Design review of a minibinder against a pentapeptide repeat protein

The target is a pentapeptide repeat-containing protein from Morganellaceae, and the sequence used here may be a single domain of it. The site is a broad stretch of loops, largely polar, with scattered hydrophobic side chains.

Target sequence: MINLYFESTDEIKKIDSDTLDGYDFSGELLHTAIFEGLSLQHASFEQANLRSANFAYCILNNTNFTSSLLMNTNFLGASLINCKLVNSKLSGAFFQDANLEGANLKNADLFAVNMNNANLKGANMNASRIMDATFTNAIFDKNTIWPEGFSPLKAGAKYVD

The starting binder, 70 residues in three helices: FNPKRFYRNLTKRVLHQYKVFIEQGFPLPSEETVYQTYLYNLKDAEDEVERQITKIEYEVKLRLVKELTQ

Modelled complex:
């Protein structure tokens, strides 16, 4: 039994499982939920409402956030290796120091997203509003996919071989 | 939904985020960016609770940007 806490209420969501790895949160209303420091590998948040949720320092490798609402969500220092963020709404989300290696952000909305110091090697960054995101000292490689006409180097990101 | 609880908890989280910016030498978002993010996110709010969440995010971020850039 795992207790899930929220920044906005004293109500506790009890999850009848020994692990959140592989857990299916698809379509759930989870705004302001506190996941900080938890492992959620292979979990699904497809179409979930995660406004203002806190995933700081989570292990989220291979987690599915496809089409989720992630406005102002905190991913500080999280591991998001190979996660799916396809079609997600990320406006104001915070990925500073996050590891997004191999992540798929195709068609995500990156308005005012912070990816400073993030690892973007192999990521698909073919996302909208990328000019309104920050990438200072983010790292990328030859496998990172960028939208046509965007220069990660001019945005302060660093190429690694 | 408890707006005062959310305001208090969000203040602690955003303060930590902004202090991480400052420690690493990154500028905080401008007041205009904070306002435009609010307007942008308000368009997707589907009910009054989501509108309150979005408004509280704006109020907290605006207050902290003003306090930390003095």
């Amino acid at each position: 039994m795992i207790n899930l806490y929220f920044e906005s209420t004293d109500e506790i969501k009890k999850i009848d499982s020994d692990t959140l790895d592989g857990y299916d949160f698809s379509g759930e209303l989870l705004h302001t939920a506190i996941f900080e420091g938890l492992s959620l590998q292979h979990a699904s948040f497809e179409q979930a409402n995660l406004r203002s949720a806190n995933f700081a320092y989570c292990i989220l490798n291979n987690t599915n956030f496809t089409s989720s609402l992630l406005m102002n969500t905190n991913f500080l220092g999280a591991s998001l290796i190979n996660c799916k963020l396809v079609n997600s709404k990320l406006s104001g989300a915070f990925f500073q120091d996050a590891n997004l290696e191999g992540a798929n952000l195709k068609n995500a909305d990156l308005f005012a997203v912070n990816m400073n110091n993030a690892n973007l090697k192999g990521a698909n960054m073919n996302a909208s509003r990328i000019m309104d995101a920050t990438f200072t000292n983010a790292i990328f490689d030859k496998n990172t996919i960028w939208p046509e006409g965007f220069s990660p180097l001019k945005a302060g990101a660093k190429y690694v071989d | 939904f408890n707006p005062k609880r959310f305001y208090r908890n969000l203040t602690k989280r955003v303060l930590h985020q902004y202090k991480v910016f400052i420690e690493q030498g990154f500028p905080l978002p401008s007041e205009e960016t904070v306002y435009q993010t609010y307007l942008y996110n308000l368009k997707d709010a589907e009910d009054e609770v989501e509108r309150q969440i979005t408004k509280i995010e704006y109020e907290v971020k605006l207050r902290l940007v003003k306090e930390l850039t003095q």

Every statement about binding rests on a prediction of the interface, with structures and outcomes alike computed rather than measured.

The binder's N-terminus and first helix run from target Glu7 and Ser8 past Asn74 to Gln96. Its second helix covers target Ser91 and Phe111, and its third lies by target His31, Arg51 and Asn72. Each step is compared with the running best, initially the starting binder, and swaps carry forward only when the prediction improves.

Should isoleucine be adopted in place of binder Val20, the target is predicted to be held about equally tightly. Valine, in the first helix, only grazes target Gln96, while isoleucine rests against both Gln96 and Leu76. The added contact brings no evident benefit, and valine stays.

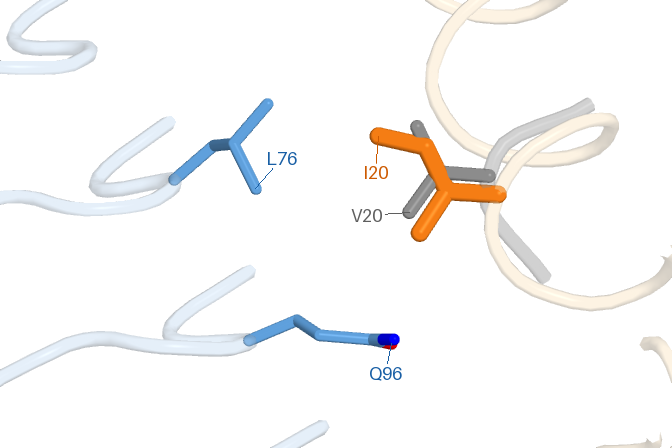
Isoleucine in place of Val20 near target Leu76 and Gln96, with the old side chain gray, the new one orange and target residues blue. Here and below, any dashes link polar atoms that lie close in one sampled model; the text follows the consensus of the predictions, so the two can differ.

The next step puts isoleucine in place of Ala45 and methionine in place of Ile53, and the predicted call is reduced binding. Loop position 45 stays at the fringe of target Arg51. In the third helix, methionine keeps target His31 but trades Thr32 for Arg51. Binder Asn41 and Asp44 lose their backbone hydrogen bonds to Arg51, which gains a salt bridge with binder Glu57. This rearrangement may be the cost, though neither swap can be blamed alone.

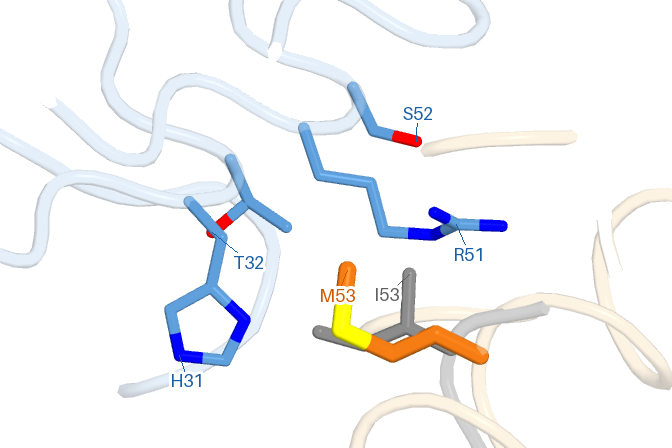
Methionine in place of Ile53, with target His31, Thr32, Arg51 and Ser52.

Tryptophan in place of Phe1, with glutamate in place of Tyr40, leaves the modelled complex about as stable as before. Either N-terminal ring lies against target Ser8. In the second helix, glutamate gives up tyrosine's contacts with target Ser91 and Asp109, keeps Phe111, and forms a salt bridge with Arg129 where tyrosine makes a hydrogen bond. The charge pair may offset what is lost.

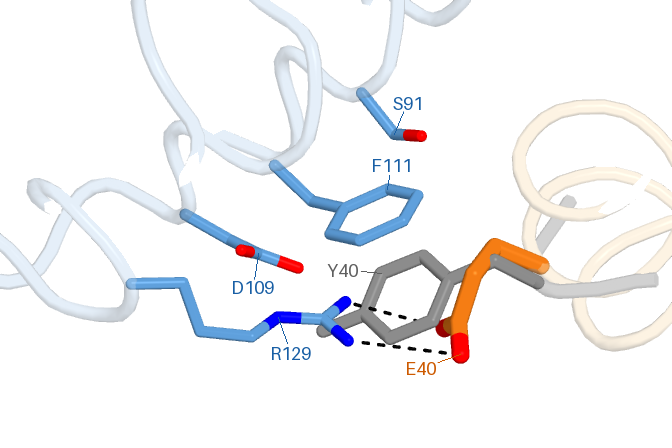
Glutamate in place of Tyr40, with target Ser91, Asp109, Phe111 and Arg129.

The outcome of lysine in place of Phe1 and isoleucine in place of Ala45 is a large predicted loss in engagement of the target. Lysine scarcely reaches target Ser8, and binder Arg5 no longer lies against target Glu7, Ser8 and Thr9, although Ile45 now meets target Arg51. Losing the terminal ring may loosen this end, but Ile45 also appears in the earlier losing pair, so the cause is unresolved.

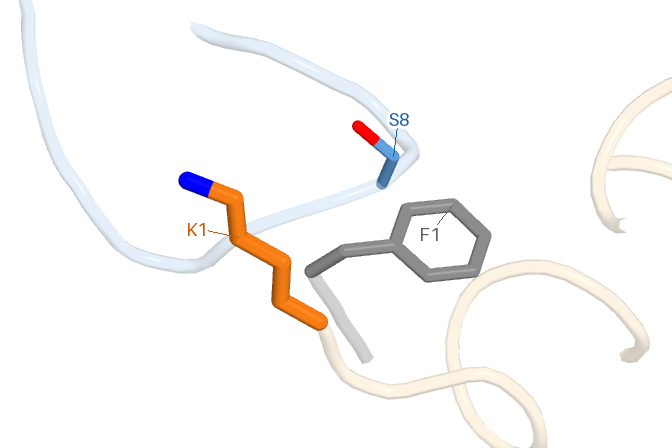
Lysine in place of Phe1, with target Ser8.

For the binder carrying proline in place of Phe6, predicted association is strongly disfavored relative to the running best. Phenylalanine sits among target Glu7, Ser8, Thr32 and Ser52, whereas proline makes no lasting contact. Proline also lacks a backbone amide hydrogen and restricts the chain, so it probably disturbs the start of the first helix.

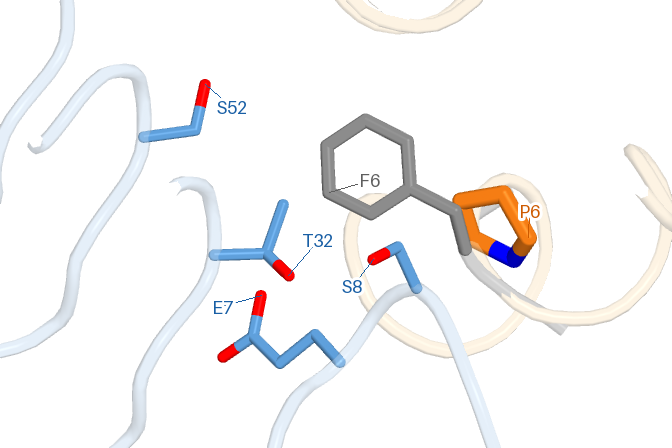
Proline in place of Phe6, with target Glu7, Ser8, Thr32 and Ser52.

With serine in place of Arg5, the target is expected to be held about as tightly. Arginine stretches from the first helix along target Glu7 to Asp10, bonding to the Thr9 backbone and pairing with the Asp10 charge. Serine offers just a hydrogen bond to the Glu7 backbone, which suggests that arginine's reach is worth less than it appears.

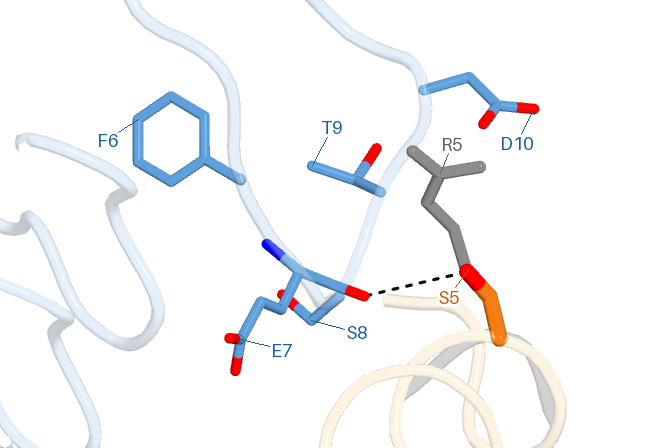
Serine in place of Arg5, with target Glu7, Ser8, Thr9 and Asp10.

Next comes tyrosine in place of Arg13, and the predicted call is greatly reduced binding. From the middle of the first helix, arginine forms a salt bridge with target Glu7, bonds to the Ser52 backbone and lies against Asn54 and Asn74. Tyrosine contacts only Glu7, to which it hydrogen bonds. A rigid ring probably cannot follow the path a flexible side chain takes toward the asparagines.

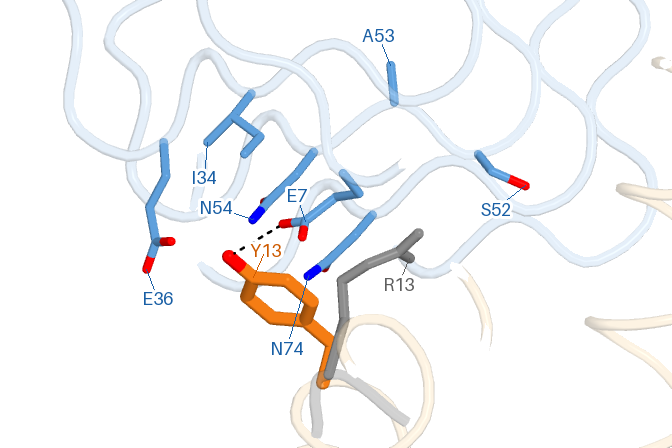
Tyrosine in place of Arg13, with target Glu7, Ser52, Asn54 and Asn74.

Leucine in place of Thr33 is predicted to stabilize the complex, and this design becomes the running best. Both side chains merely brush target Ala112. Elsewhere, binder Val20 gains target Leu76 and binder Gln36 loses target Phe111, so the contacts offer no clear explanation. Leucine generally suits a helix better than threonine and may steady the second helix.

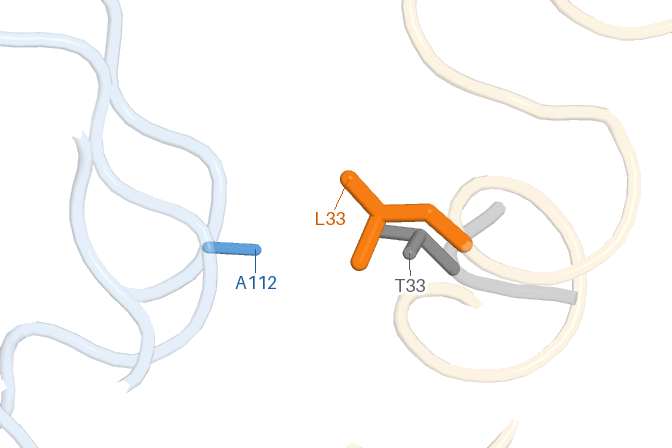
Leucine in place of Thr33, with target Ala112.

The outcome of glutamine in place of Arg13 is essentially no change in predicted engagement. Glutamine loses the links to target Glu7 and Ser52, but stays against Asn54 and Asn74 and hydrogen bonds to the latter. Set beside tyrosine, this suggests that reaching the asparagines matters more than the positive charge. Arginine stays.

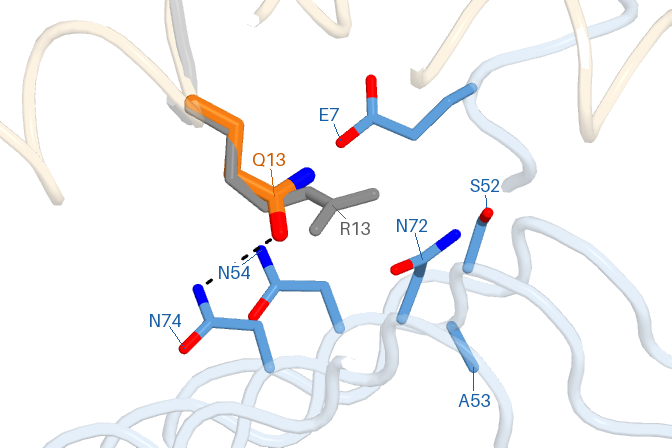
Glutamine in place of Arg13, with target Glu7, Ser52, Asn54 and Asn74.

For the binder carrying tryptophan in place of Tyr40 and histidine in place of Val49, modelled association is strongly disfavored. Tryptophan leans on target Phe111 and Arg129 but loses Ser91 and the hydrogen bonds to Asp109 and Arg129. Position 49, in the third helix, hardly meets target His31 in either form, though binder Glu50 gains a bond to His31 and binder Ile53 leaves target Thr32. The larger ring may fit poorly, but its effect cannot be separated from the histidine's.

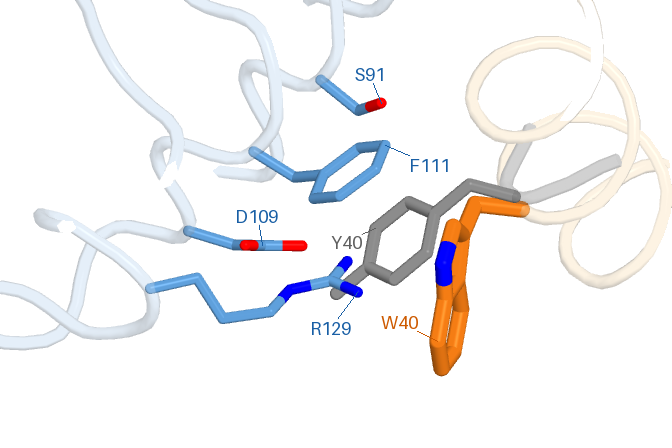
Tryptophan in place of Tyr40, with target Ser91, Asp109, Phe111 and Arg129.

Histidine in place of Phe21, together with alanine in place of Gln24, stabilizes the modelled complex, and both join Leu33 in the running best. Late in the first helix, histidine exchanges phenylalanine's contact with target Phe94 for hydrogen bonds to Gln96 and Asn114. Alanine gives up glutamine's bonds to target Gln96, Asp97 and Asn117. Less bulk may suit this polar patch, but the gain belongs to the pair.

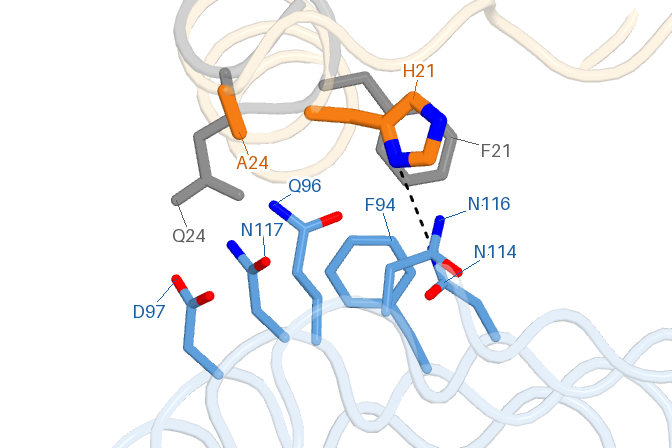
Histidine in place of Phe21 and alanine in place of Gln24, with target Phe94, Gln96, Asp97, Asn114 and Asn117.

Should leucine go in place of Arg5 and aspartate in place of Glu46, the predicted hold on the target stays about the same. Leucine touches only target Thr9, dropping arginine's bonds to the backbone of target Phe6 and Thr9. Neither acid at loop position 46 makes a persistent contact. Position 5 again looks tolerant, and neither swap is kept.

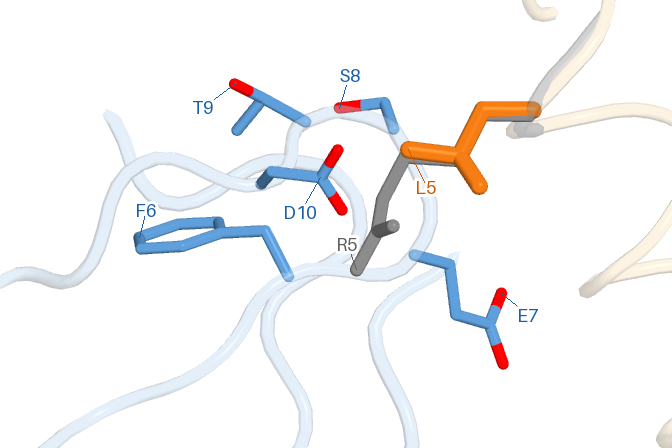
Leucine in place of Arg5, with target Phe6 through Asp10.

For alanine in place of His21, the predicted call is enhanced binding, and the swap carries forward. The hydrogen bonds to target Gln96 and Asn114 disappear, leaving faint contact with Gln96, while binder Leu33 settles against target Ala112. A small residue may let the neighboring surfaces seat more closely. Histidine's bonds may also do little more than repay the cost of shedding water.

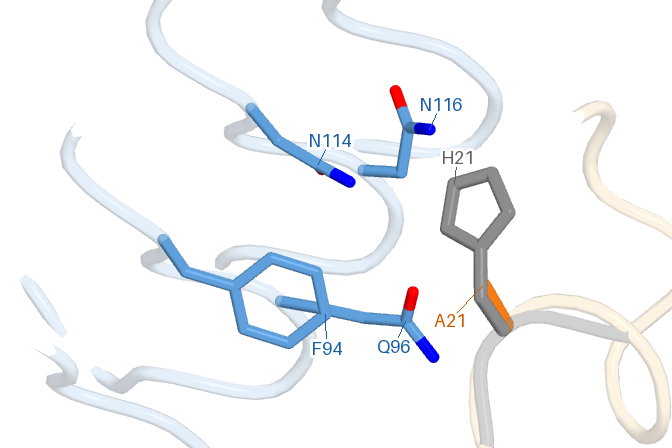
Alanine in place of His21, with target Phe94, Gln96, Asn114 and Asn116.

Alanine in place of Asn9 leaves the predicted stability of the complex about unchanged. This first-helix position still lies against target Glu7 but no longer bonds to its backbone. Binder Arg5 picks up a bond to that backbone and binder Gln17 one to target Asn74, which may compensate.

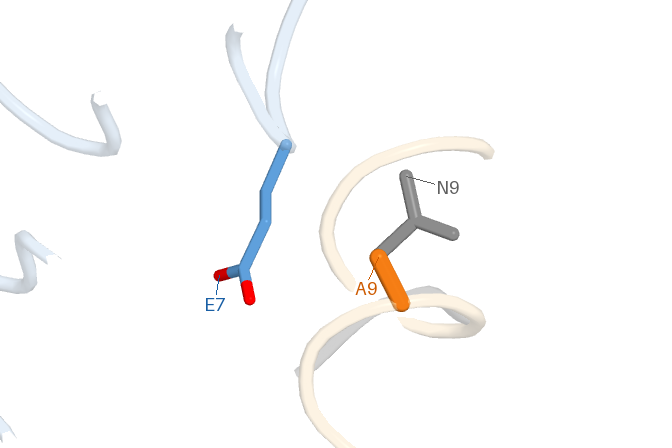
Alanine in place of Asn9, with target Glu7.

The outcome of lysine in place of Arg5 is no appreciable change in computed engagement. Lysine keeps target Glu7, Thr9 and Asp10 and forms a salt bridge with the last, while losing Ser8 and the bond to the Thr9 backbone. Charge pairing at this edge seems to bring little net advantage.

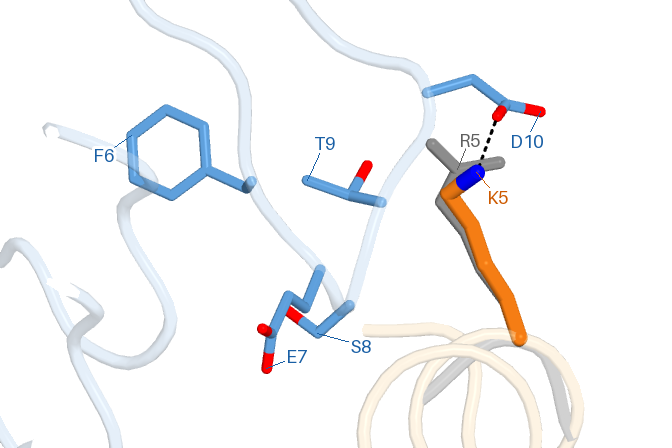
Lysine in place of Arg5, with target Glu7, Ser8, Thr9 and Asp10.

For the binder carrying asparagine in place of Phe6, predicted association is on par with the running best. Asparagine loses target Thr32 and Ser52 but stays against Ser8, and its backbone hydrogen bonds to that of target Glu7. The ring thus appears replaceable, supporting the idea that proline's penalty comes from the backbone.

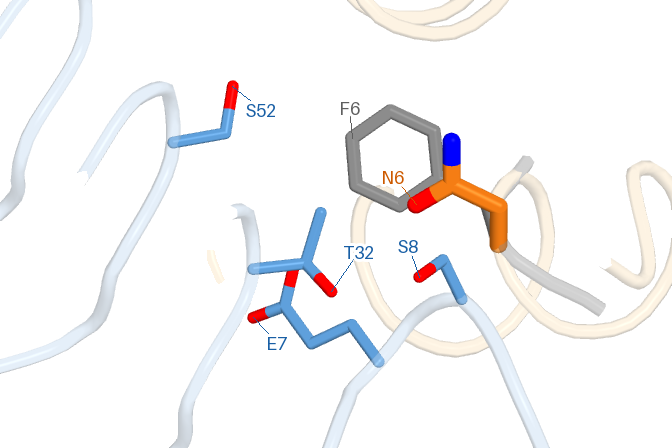
Asparagine in place of binder Phe6, with target Glu7, Ser8, Thr32 and Ser52.

Should lysine be used in place of His16, the target is expected to be held about equally tightly. Histidine, in the first helix, skims target Tyr57 and Leu76, whereas lysine forms a salt bridge with target Glu36. Competition from water and the cost of ordering a flexible side chain may cancel the attraction.

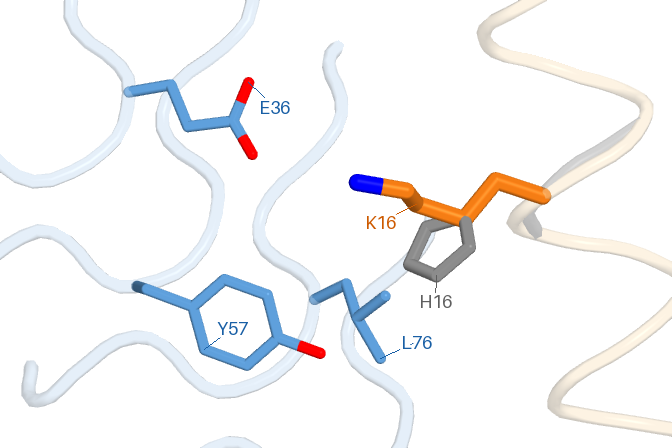
Lysine in place of His16, with target Glu36, Tyr57 and Leu76.

With histidine in place of Tyr40, the predicted call is no real effect on binding. Histidine retains the hydrogen bond to target Asp109 and the contact with Phe111, but loses Ser91 and Arg129. Binder Leu33 and Gln36 come against target Phe111, perhaps making up for the smaller ring. Tyrosine stays.

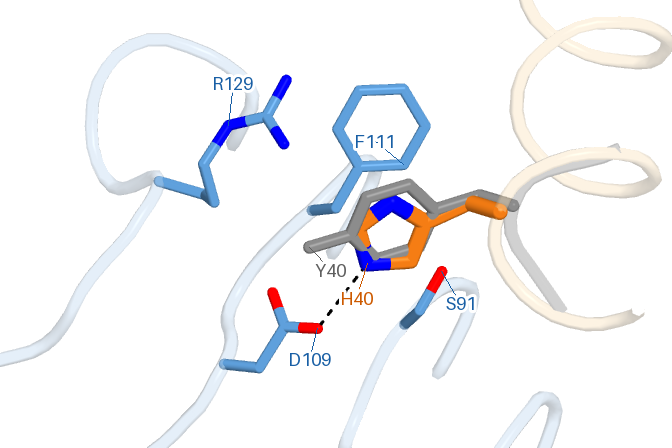
Histidine in place of Tyr40, with target Ser91, Asp109, Phe111 and Arg129.

The best design overall has alanine in place of Phe21, alanine in place of Gln24 and leucine in place of Thr33. It is predicted to bind far better than the start, and its interface is modelled with confidence.

Final sequence: FNPKRFYRNLTKRVLHQYKVAIEAGFPLPSEELVYQTYLYNLKDAEDEVERQITKIEYEVKLRLVKELTQ

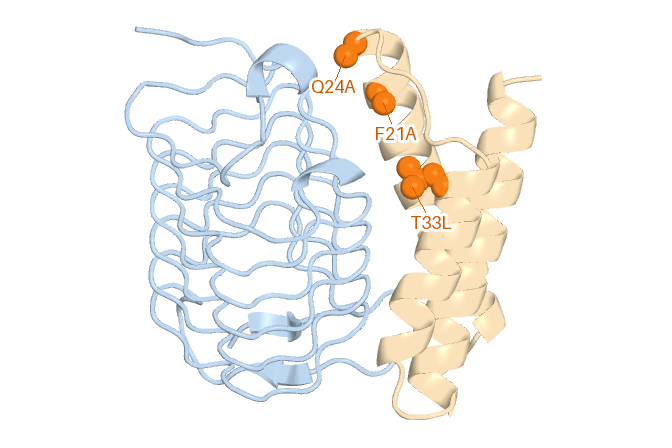
The final complex, with the target pale blue, the binder pale orange and side chains that differ from the start as orange spheres.

The predictions favor a binder that spans these loops with all three helices. In the first, they favor a residue at 6 that keeps the backbone near target Glu7 and Ser8, as phenylalanine and asparagine do, and a long, flexible polar side chain at 13, arginine or glutamine, that reaches target Asn54 and Asn74. Near target Gln96 they favor alanine at 21 and possibly at 24, which is changed only as part of a pair. In the second helix they favor leucine at 33 beside target Ala112, and accept tyrosine, histidine or, in a paired swap, glutamate at 40, each touching target Phe111 with a polar link to Asp109 or Arg129. The best model also keeps binder Phe26 against target Asn116 and Thr136, binder Asp44 and Glu50 paired with target Lys89 and Arg51, and binder Ile53 against target His31 and Thr32, though none of these is tested alone.

The predictions disfavor proline at 6 and tyrosine at 13. They also disfavor isoleucine at 45 combined with lysine at 1 or methionine at 53, and tryptophan at 40 combined with histidine at 49. Binder positions 5, 9, 16 and 20 tolerate the swaps tried, and an added salt bridge at 5 or 16 brings no predicted gain.